Q: The target is a polymerase nucleotidyl transferase domain-containing protein from the TACK group: MVNYDYLIKDARMRQDVFKKLDKYLRIIKEVVRSIDPDAEVYLFGSVAENRYALSSDIDVLVITNADPGIVLEKLWRAGIGPPFEVHIRMPNELVYYERFSN

The starting antibody Fv is: VH: EVQLVQSGAEVKKPGSSVKVSCKASGGDFDDYAISWVRQAPGQGLEWMGGILPNNDKTNYAQKFQGRVTITADESTSTAYMELSSLRSEDTAVYYCARGLISDTDNLDSWGQGTLVTVSS VL: NFMLTQPHSVSESPGKTVTISCTRSSGSITSDDVYWYQQRPGSAPTTVIYKNNKRPSGVPDRFSGSIDSSSNSASLTISGLKTEDEADYYCQSYDSSSNNLVFGGGTKLTVL

Computed backbone of the complex, before any changes:
């Protein structure tokens, strides 16, 4: 008999993140703006359109001139990891992403 | 204003454990990282470890790995530090301190400290 | 795994300026921000400088912080010294290799 305890624990962890989604998005904004006060943060993809499954990534777009490595490290230290997928882009790239976000 | 209030002084025998509490008031407990820092008499500050209450992620200084356990209870806005296998050199004032999640390295608010004395 | 080295003690007269150094033993001082804490006897520490050179609300502008890449050090400078500045001062930074917060050994400032 295959033991699915690992899969059950993973699903419960992901469910907790989705329940607290607004809290984690606030944390992402606070961390990013502590590095770059002019940074903008957007939610996009299936989660932004309320069409997500528990296995879905939570796609977050960060618009900033700050170094992506520094931003990602600070987010990791603040507890931001899977299922979040954070994309760091510069302001001159915002026009491209506006075509794909709601 | 955020306040951190710690449990009272304790006297312990060698080989026992101590659990110090740190209750936060003001602000949202999920917006903090909580660190534990100790100071032996006449000595400097020594970081022991910390916790992110938002997901219970912990990090321990190597010196204390295996002897320290840090936990948090969001419902009561309280963090705990338990140190086991106590020795006389563990006699110190134990502080909890918080860092805002946006700058967790800045210990911007400290508890009053808890004196733990280990003697036979 | 690095250490932060501070002078054990410094002293200076009221009205004068003192500088407390904080030297990082390995890796660059610029890798992570430096924080400074003041601790008066019998009291918990309080932040006087965060993110290298910023002052929290309520900290006088005679406290300043700086970074010197060439000596791999940070400095806390206190000008216009007052007797209430007599305290222990600690620098602190993050060590990404161990995920530790690292404190300097502390500096006792005496105002004569």
């Amino acid at each position: 008999m295959v033991n699915y305890d690992y899969l059950i624990k993973d699903a419960r962890m992901r469910q907790d993140v989705f329940k607290k989604l607004d809290k984690y998005l606030r944390i992402i904004k606070e961390v990013v703006r502590s590095i770059d006060p002019d940074a903008e943060v957007y939610l996009f993809g299936s989660v932004a359109e309320n069409r997500y499954a528990l296995s879905s990534d939570i796609d977050v777009l960060v618009i900033t001139n700050a170094d992506p490595g520094i931003v990602l490290e600070k987010l990791w230290r603040a507890g931001i990891g899977p299922p979040f997928e954070v994309h760091i882009r510069m302001p001159n790239e915002l026009v491209y992403y506006e075509r794909f976000s709601n | 204003e955020v306040q951190l209030v710690q449990s009272g002084a304790e006297v312990k025998k060698p080989g026992s454990s101590v659990k110090v509490s740190c209750k936060a008031s003001g602000g949202d407990f999920d917006d903090y990282a909580i660190s534990w820092v100790r100071q032996a008499p006449g000595q400097g500050l020594e970081w022991m470890g910390g916790i992110l209450p938002n997901n219970d992620k912990t990090n321990y200084a190597q010196k204390f790995q295996g002897r320290v356990t840090i936990t948090a209870d969001e419902s009561t806005s309280t963090a705990y530090m338990e140190l086991s296998s106590l020795r006389s050199e563990d006699t110190a004032v134990y502080y909890c301190a918080r860092g805002l999640i946006s700058d967790t390295d800045n210990l911007d608010s400290w508890g009053q400290g808890t004196l733990v004395t280990v003697s036979s | 795994n690095f250490m932060l080295t501070q002078p054990h003690s410094v002293s200076e007269s009221p009205g004068k300026t003192v500088t407390i150094s904080c030297t990082r033993s390995s890796g660059s001082i610029t890798s992570d921000d430096v924080y400074w804490y003041q601790q008066r006897p019998g009291s918990a520490p309080t932040t006087v400088i965060y993110k290298n050179n910023k002052r929290p609300s309520g900290v006088p502008d005679r406290f300043s912080g700086s970074i010197d890449s060439s000596s791999n050090s940070a400095s806390l400078t206190i000008s216009g010294l007052k007797t209430e500045d007599e305290a222990d001062y600690y620098c602190q930074s993050y060590d990404s290799s161990s995920n530790n917060l690292v404190f300097g050994g502390g500096t006792k400032l005496t105002v004569l």

A: All structures and binding changes here are computational predictions, not experimental observations.

Q: Number each chain sequentially, with H: for heavy, L: for light and no prefix for the target. True or false: H:N55I weakens binding.

A: True, as predicted. Replacing this CDR-H2 asparagine removes a polar amide, but neither version docks reliably, so no contact explains the loss.

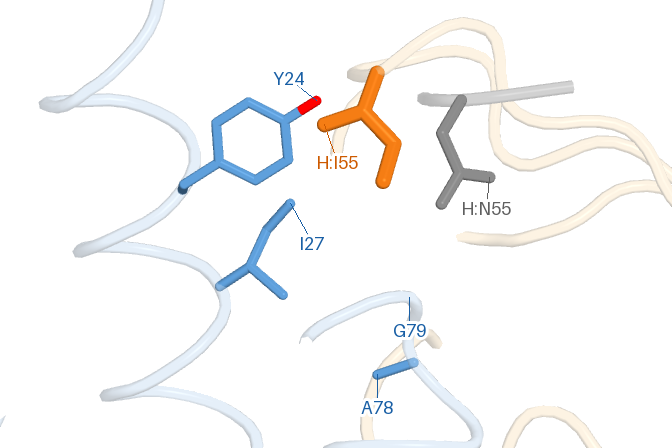
H:N55I near Y24, I27, A78 and G79, with the old side chain gray, the new one orange and target residues blue. Dashes in these pictures mark polar contacts in a single prediction; the discussion ignores those that don't recur across predictions.

Q: How does L:Y94S, in CDR-L3, compare with the parent, the best design so far?

A: It probably underperforms. Losing the aromatic ring may cost packing surface, though the binding geometry is uncertain before and after.

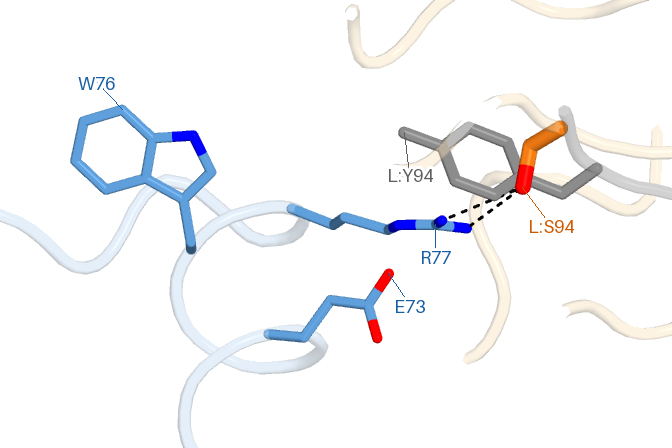
L:Y94S with target residues E73, W76 and R77.

Q: Does H:N55L damage binding?

A: It does; predicted binding suffers, again without a settled pose. Both leucine and isoleucine fall short, suggesting that this position prefers a polar side chain.

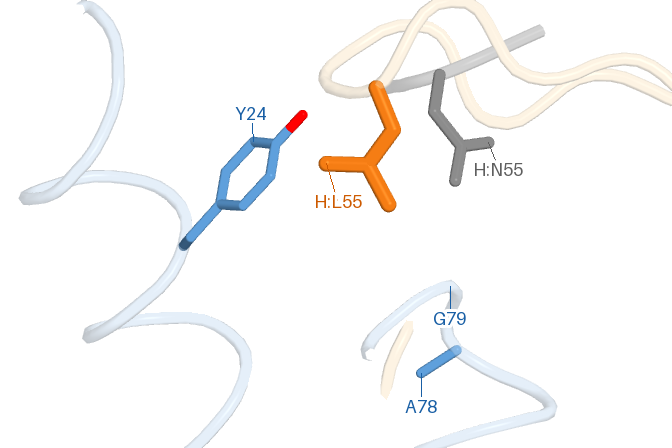
H:N55L with target residues Y24, A78 and G79.

Q: Would you keep or drop H:L52W, in CDR-H2?

A: Drop it; modelled binding weakens. Tryptophan may be too bulky, but there is no dependable structure to confirm that.

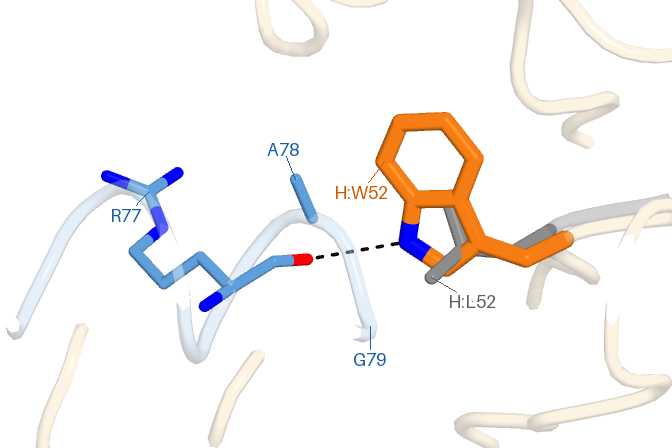
H:L52W beside the target's R77, A78 and G79.

Q: True or false: H:S102M, in CDR-H3, makes a weaker binder.

A: True, by the prediction. A long, flexible side chain replaces a small hydroxyl-bearing one, and what either touches is unclear.

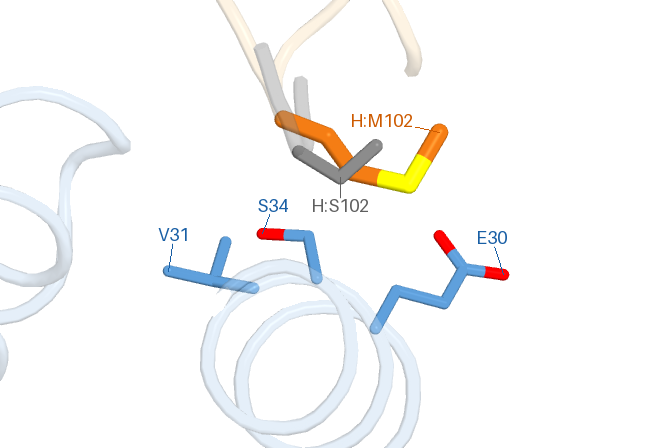
H:S102M with target residues E30, V31 and S34.

Q: How does H:K57L, in CDR-H2, measure up to the parent?

A: It is predicted to underperform. The substitution removes a positive charge and a hydrogen-bond donor, but the docking is too uncertain to say which matters.

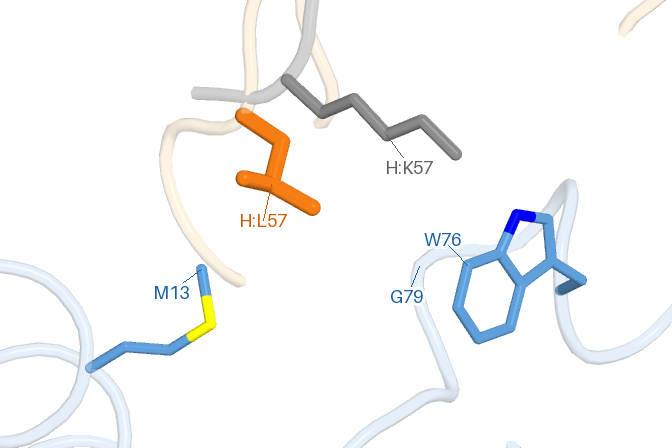
H:K57L with target residues M13, W76 and G79.

Q: Assess whether H:L52R harms binding.

A: It does, in the model, and the pose stays unresolved. Like tryptophan, arginine is larger than leucine, so space may be limited here.

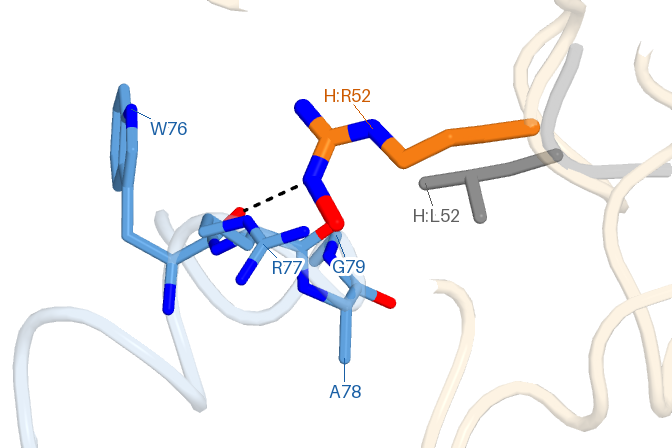
H:L52R beside the target's W76, R77, A78 and G79.

Q: Would you keep or drop H:S102T?

A: Keep it; predicted binding improves greatly, and this mutant becomes the parent. The antibody now takes a defined position, with H:T102 resting against E30 and S34 on a target helix. Threonine keeps the hydroxyl and adds a methyl, plausibly fitting a shallow surface that serine underfills and methionine overshoots.

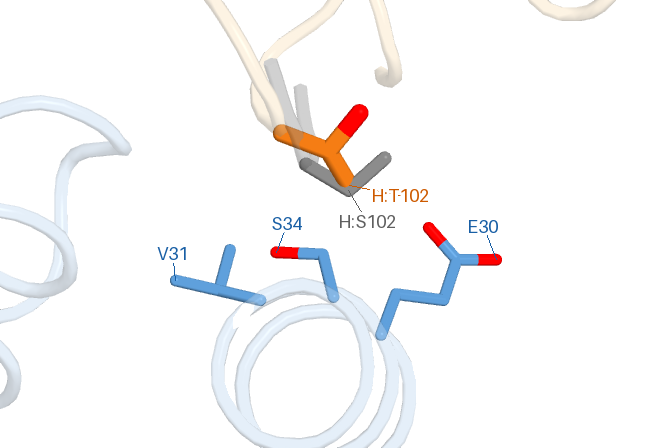
H:S102T with target residues E30, V31 and S34.

Q: In this parent, H:L52 lies against A78. True or false: H:L52G weakens binding.

A: True; the computed loss is large, and the defined pose disappears. Glycine removes the side chain that meets A78 and may loosen the loop. With larger residues also disfavored, a medium hydrophobic group seems to fit best.

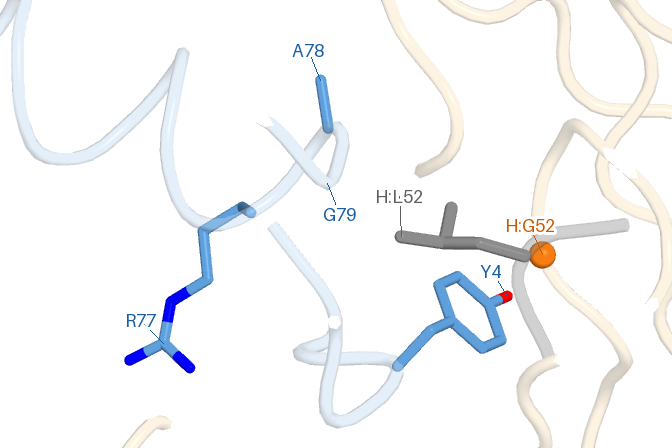
H:L52G with target residues Y4, R77, A78 and G79.

Q: Evaluate H:D28N, H:D31S and H:N54F together against the parent.

A: Beforehand, both CDR-H1 aspartates form salt bridges with R26, and H:D31 sits near the similarly charged E30. In CDR-H2, H:N54 touches I27, makes backbone hydrogen bonds with K23 and Y24, and bonds to the backbone of A78.

The mutant probably outperforms the parent, and all three substitutions carry forward. H:N28 only grazes R26, while H:S31 hydrogen-bonds to R26 and E30. H:F54 lies across K23, Y24 and I27, with a backbone hydrogen bond to K20. Elsewhere, R77 gains a salt bridge with L:D32 and loses its hydrogen bond with H:T104. Reduced repulsion and broader packing could both help, but this mutant cannot separate them.

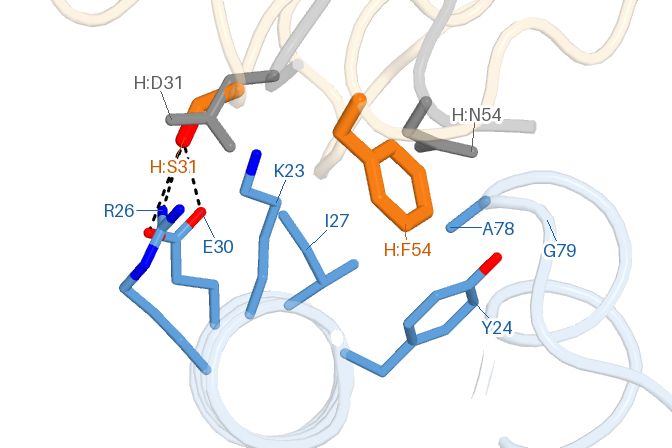
H:N54F and H:D31S with target residues including K23, Y24, R26, I27 and E30.

Q: Does H:F54S, replacing the ring on K23, Y24 and I27, damage binding?

A: It does; expected binding suffers. Serine makes backbone hydrogen bonds with K23 and Y24 but gives up the ring's packing. The salt bridges from H:D30 to K23 and L:D32 to R77 go too, and H:I101 shifts from A78 to V31. New contacts from H:N55 to Y24 and H:T104 to R77 apparently cannot compensate.

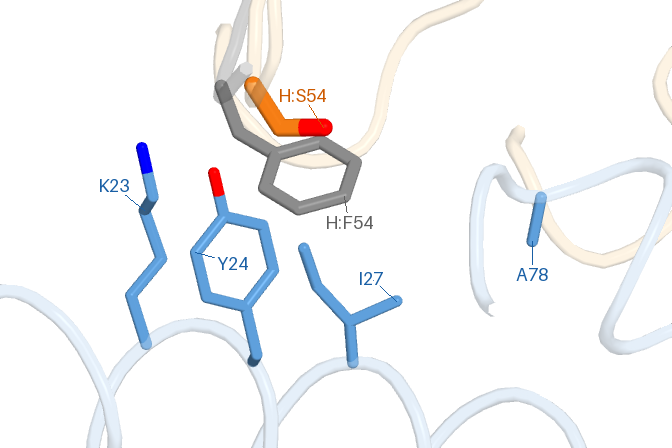
H:F54S with target residues K23, Y24, I27 and A78.

Q: H:F54Y alters that same ring. Keep it or drop it?

A: Keep it; modelled binding improves, making this the parent. Tyrosine preserves phenylalanine's contacts and adds a hydrogen bond to the backbone of A78. H:N55 now meets Y24, and R77 trades its salt bridge with L:D32 for a hydrogen bond with H:T104. The likely advantage is that one residue supplies both aromatic packing and the polar link that asparagine offers here.

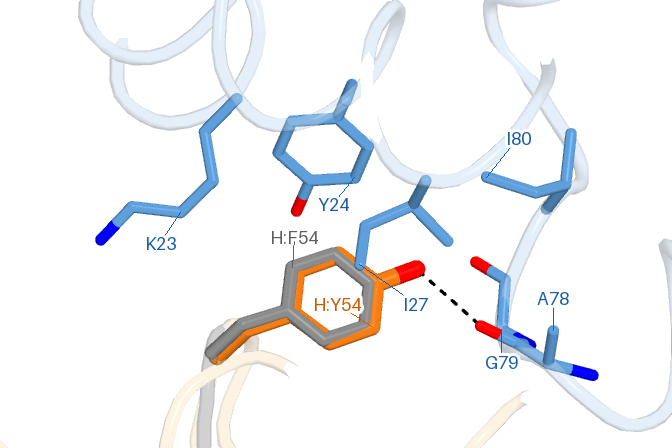
H:F54Y among the target's K23, Y24, I27, A78, G79 and I80.

Q: H:T104, in CDR-H3, hydrogen-bonds to R77. True or false: H:T104L makes a weaker binder.

A: False; predicted binding hardly moves, and the parent stays. Leucine leans on R77 instead, and H:I101 picks up V31. The added nonpolar contact may roughly repay the lost hydrogen bond.

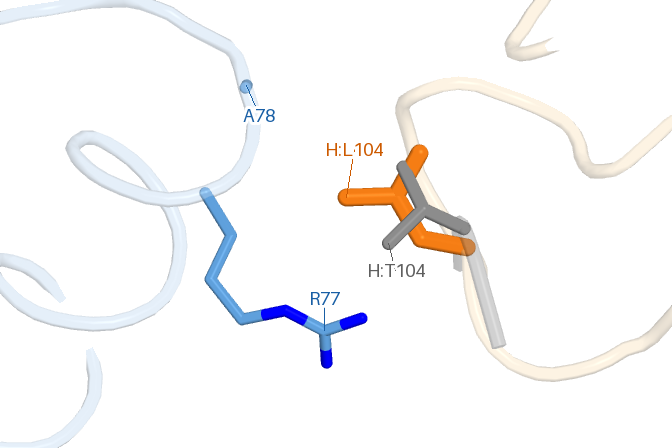
H:T104L beside the target's R77 and A78.

Q: H:D30, in CDR-H1, sits against K23 and forms a salt bridge with it. How does H:D30R compare with the parent?

A: It probably underperforms by a wide margin, and no reliable pose remains. Reversing the charge likely turns attraction into repulsion along a helix that carries K20, K23 and R26.

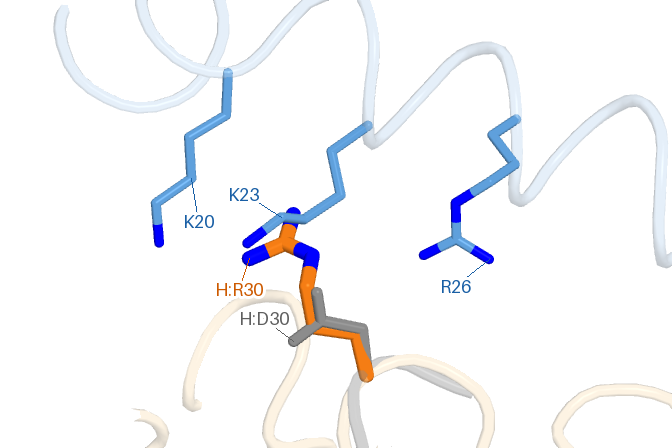
H:D30R laid onto the parent's pose, with target residues K20, K23 and R26.

Q: Assess whether combining H:Y54F, H:T104L and L:K51R hurts binding.

A: In the parent, H:Y54 covers K23, Y24 and I27 and bonds to K20 and A78, H:T104 bonds to R77, and L:K51 in CDR-L2 has no consistent target partner. The combination does lower predicted binding.

H:F54 retains K20, Y24 and I27 but loses the K23 packing and A78 bond, and H:N55 leaves Y24. H:L104 rests on R77, while L:R51 still finds no steady partner. The single substitutions point to the missing tyrosine hydroxyl as the likeliest cause, though L:K51R is untested alone.

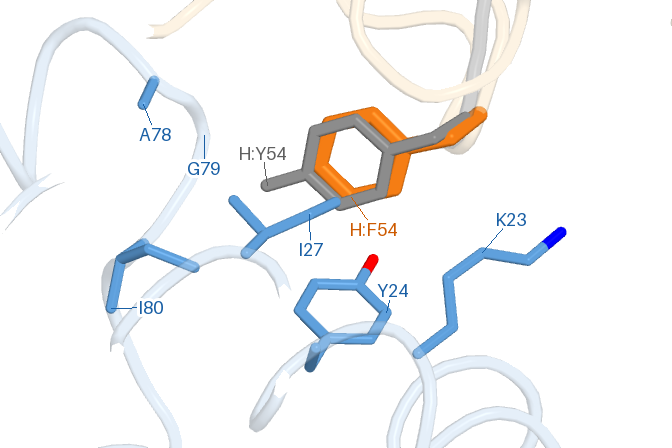
H:Y54F among the target's K23, Y24, I27, A78, G79 and I80.

Q: H:S31 hydrogen-bonds to R26 and E30. Would you keep or drop H:S31K?

A: Drop it; computed binding falls sharply. Lysine lies against E30 and forms a salt bridge with it, but the bond to R26 is gone. A long, positive side chain so near R26 may cost more than the new pairing returns.

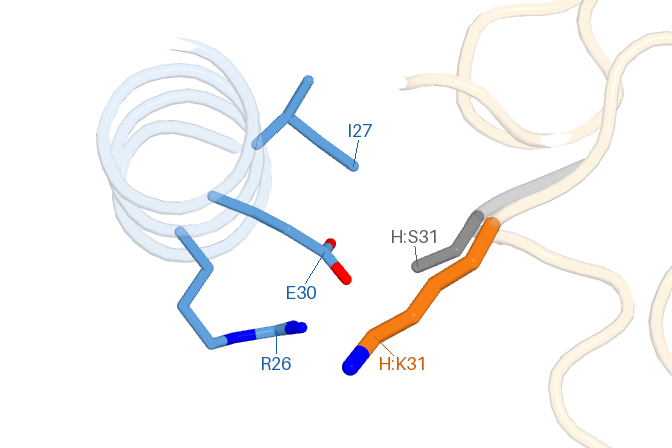
H:S31K with target residues R26, I27 and E30.

Q: H:N28 only brushes R26. True or false: H:N28D weakens binding.

A: False; expected binding is about the same, so the parent keeps asparagine. Aspartate restores the salt bridge with R26, whose benefit may be offset by the cost of shedding water from both charges.

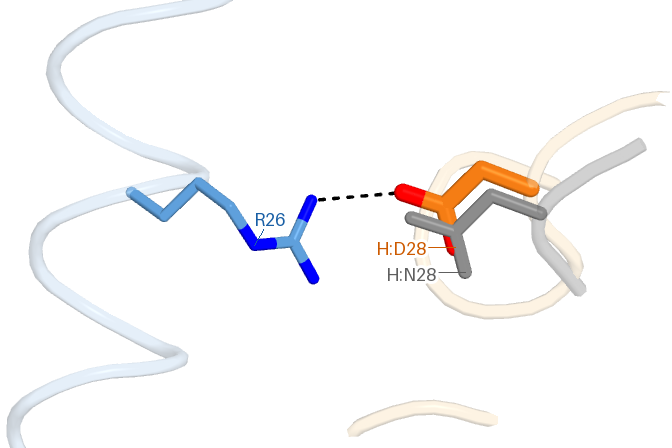
H:N28D beside the target's R26.

Q: Evaluate H:S31R, which replaces the serine linking R26 and E30.

A: It probably underperforms the parent. Like lysine, arginine contacts E30 and forms a salt bridge with it while losing R26; H:N55 also slips off Y24. Both results suggest that a small, neutral residue suits this spot between opposite charges.

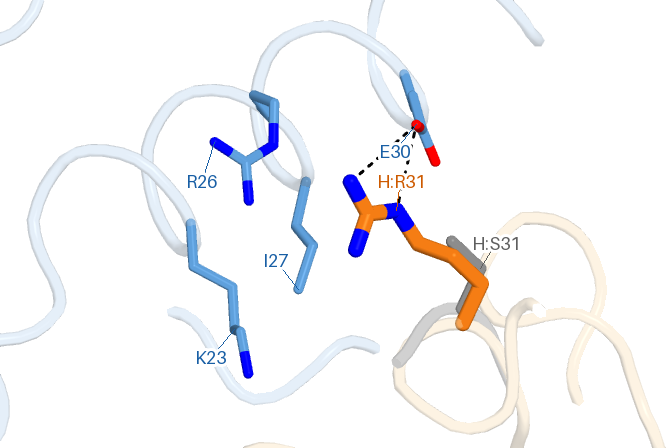
H:S31R with target residues K23, R26, I27 and E30.

Q: Which design ranks highest overall?

A: The one carrying H:D28N, H:D31S, H:N54Y and H:S102T. It is predicted to bind far better than the start, with moderate confidence in its interface.

Its sequence is: VH: EVQLVQSGAEVKKPGSSVKVSCKASGGNFDSYAISWVRQAPGQGLEWMGGILPYNDKTNYAQKFQGRVTITADESTSTAYMELSSLRSEDTAVYYCARGLITDTDNLDSWGQGTLVTVSS VL: NFMLTQPHSVSESPGKTVTISCTRSSGSITSDDVYWYQQRPGSAPTTVIYKNNKRPSGVPDRFSGSIDSSSNSASLTISGLKTEDEADYYCQSYDSSSNNLVFGGGTKLTVL

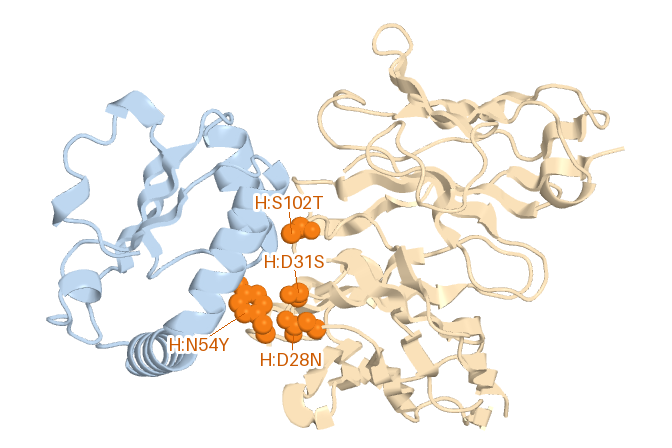
The final complex, with the target pale blue, the binder pale orange and side chains that differ from the start as orange spheres.

Q: What does this target want from a binder?

A: Along the helical stretch from K20 to S34, the predictions favor a compact threonine at H:102 against E30 and S34, and a small, neutral hydrogen-bonding residue at H:31. They favor a negative charge at H:30, which pairs with K23 alongside the framework's H:E74. Tyrosine does best at H:54, covering K23, Y24 and I27 while reaching the backbone of A78.

Around W76 to G79, they favor leucine at H:52, which shares A78 with H:I101, and polar H:N55 and H:K57, which bond to the backbones of G79 and W76 respectively. L:N99 also touches W76, while R77 is held by aromatic L:Y94 and acidic H:D105. There is latitude for asparagine or aspartate at H:28, and threonine or leucine at H:104.

The predictions argue against positive residues at H:30 or H:31, even where a salt bridge forms. They also disfavor aliphatic replacements at H:55 or H:57, glycine or bulky residues at H:52, methionine at H:102, and losing the ring at H:54 or L:94.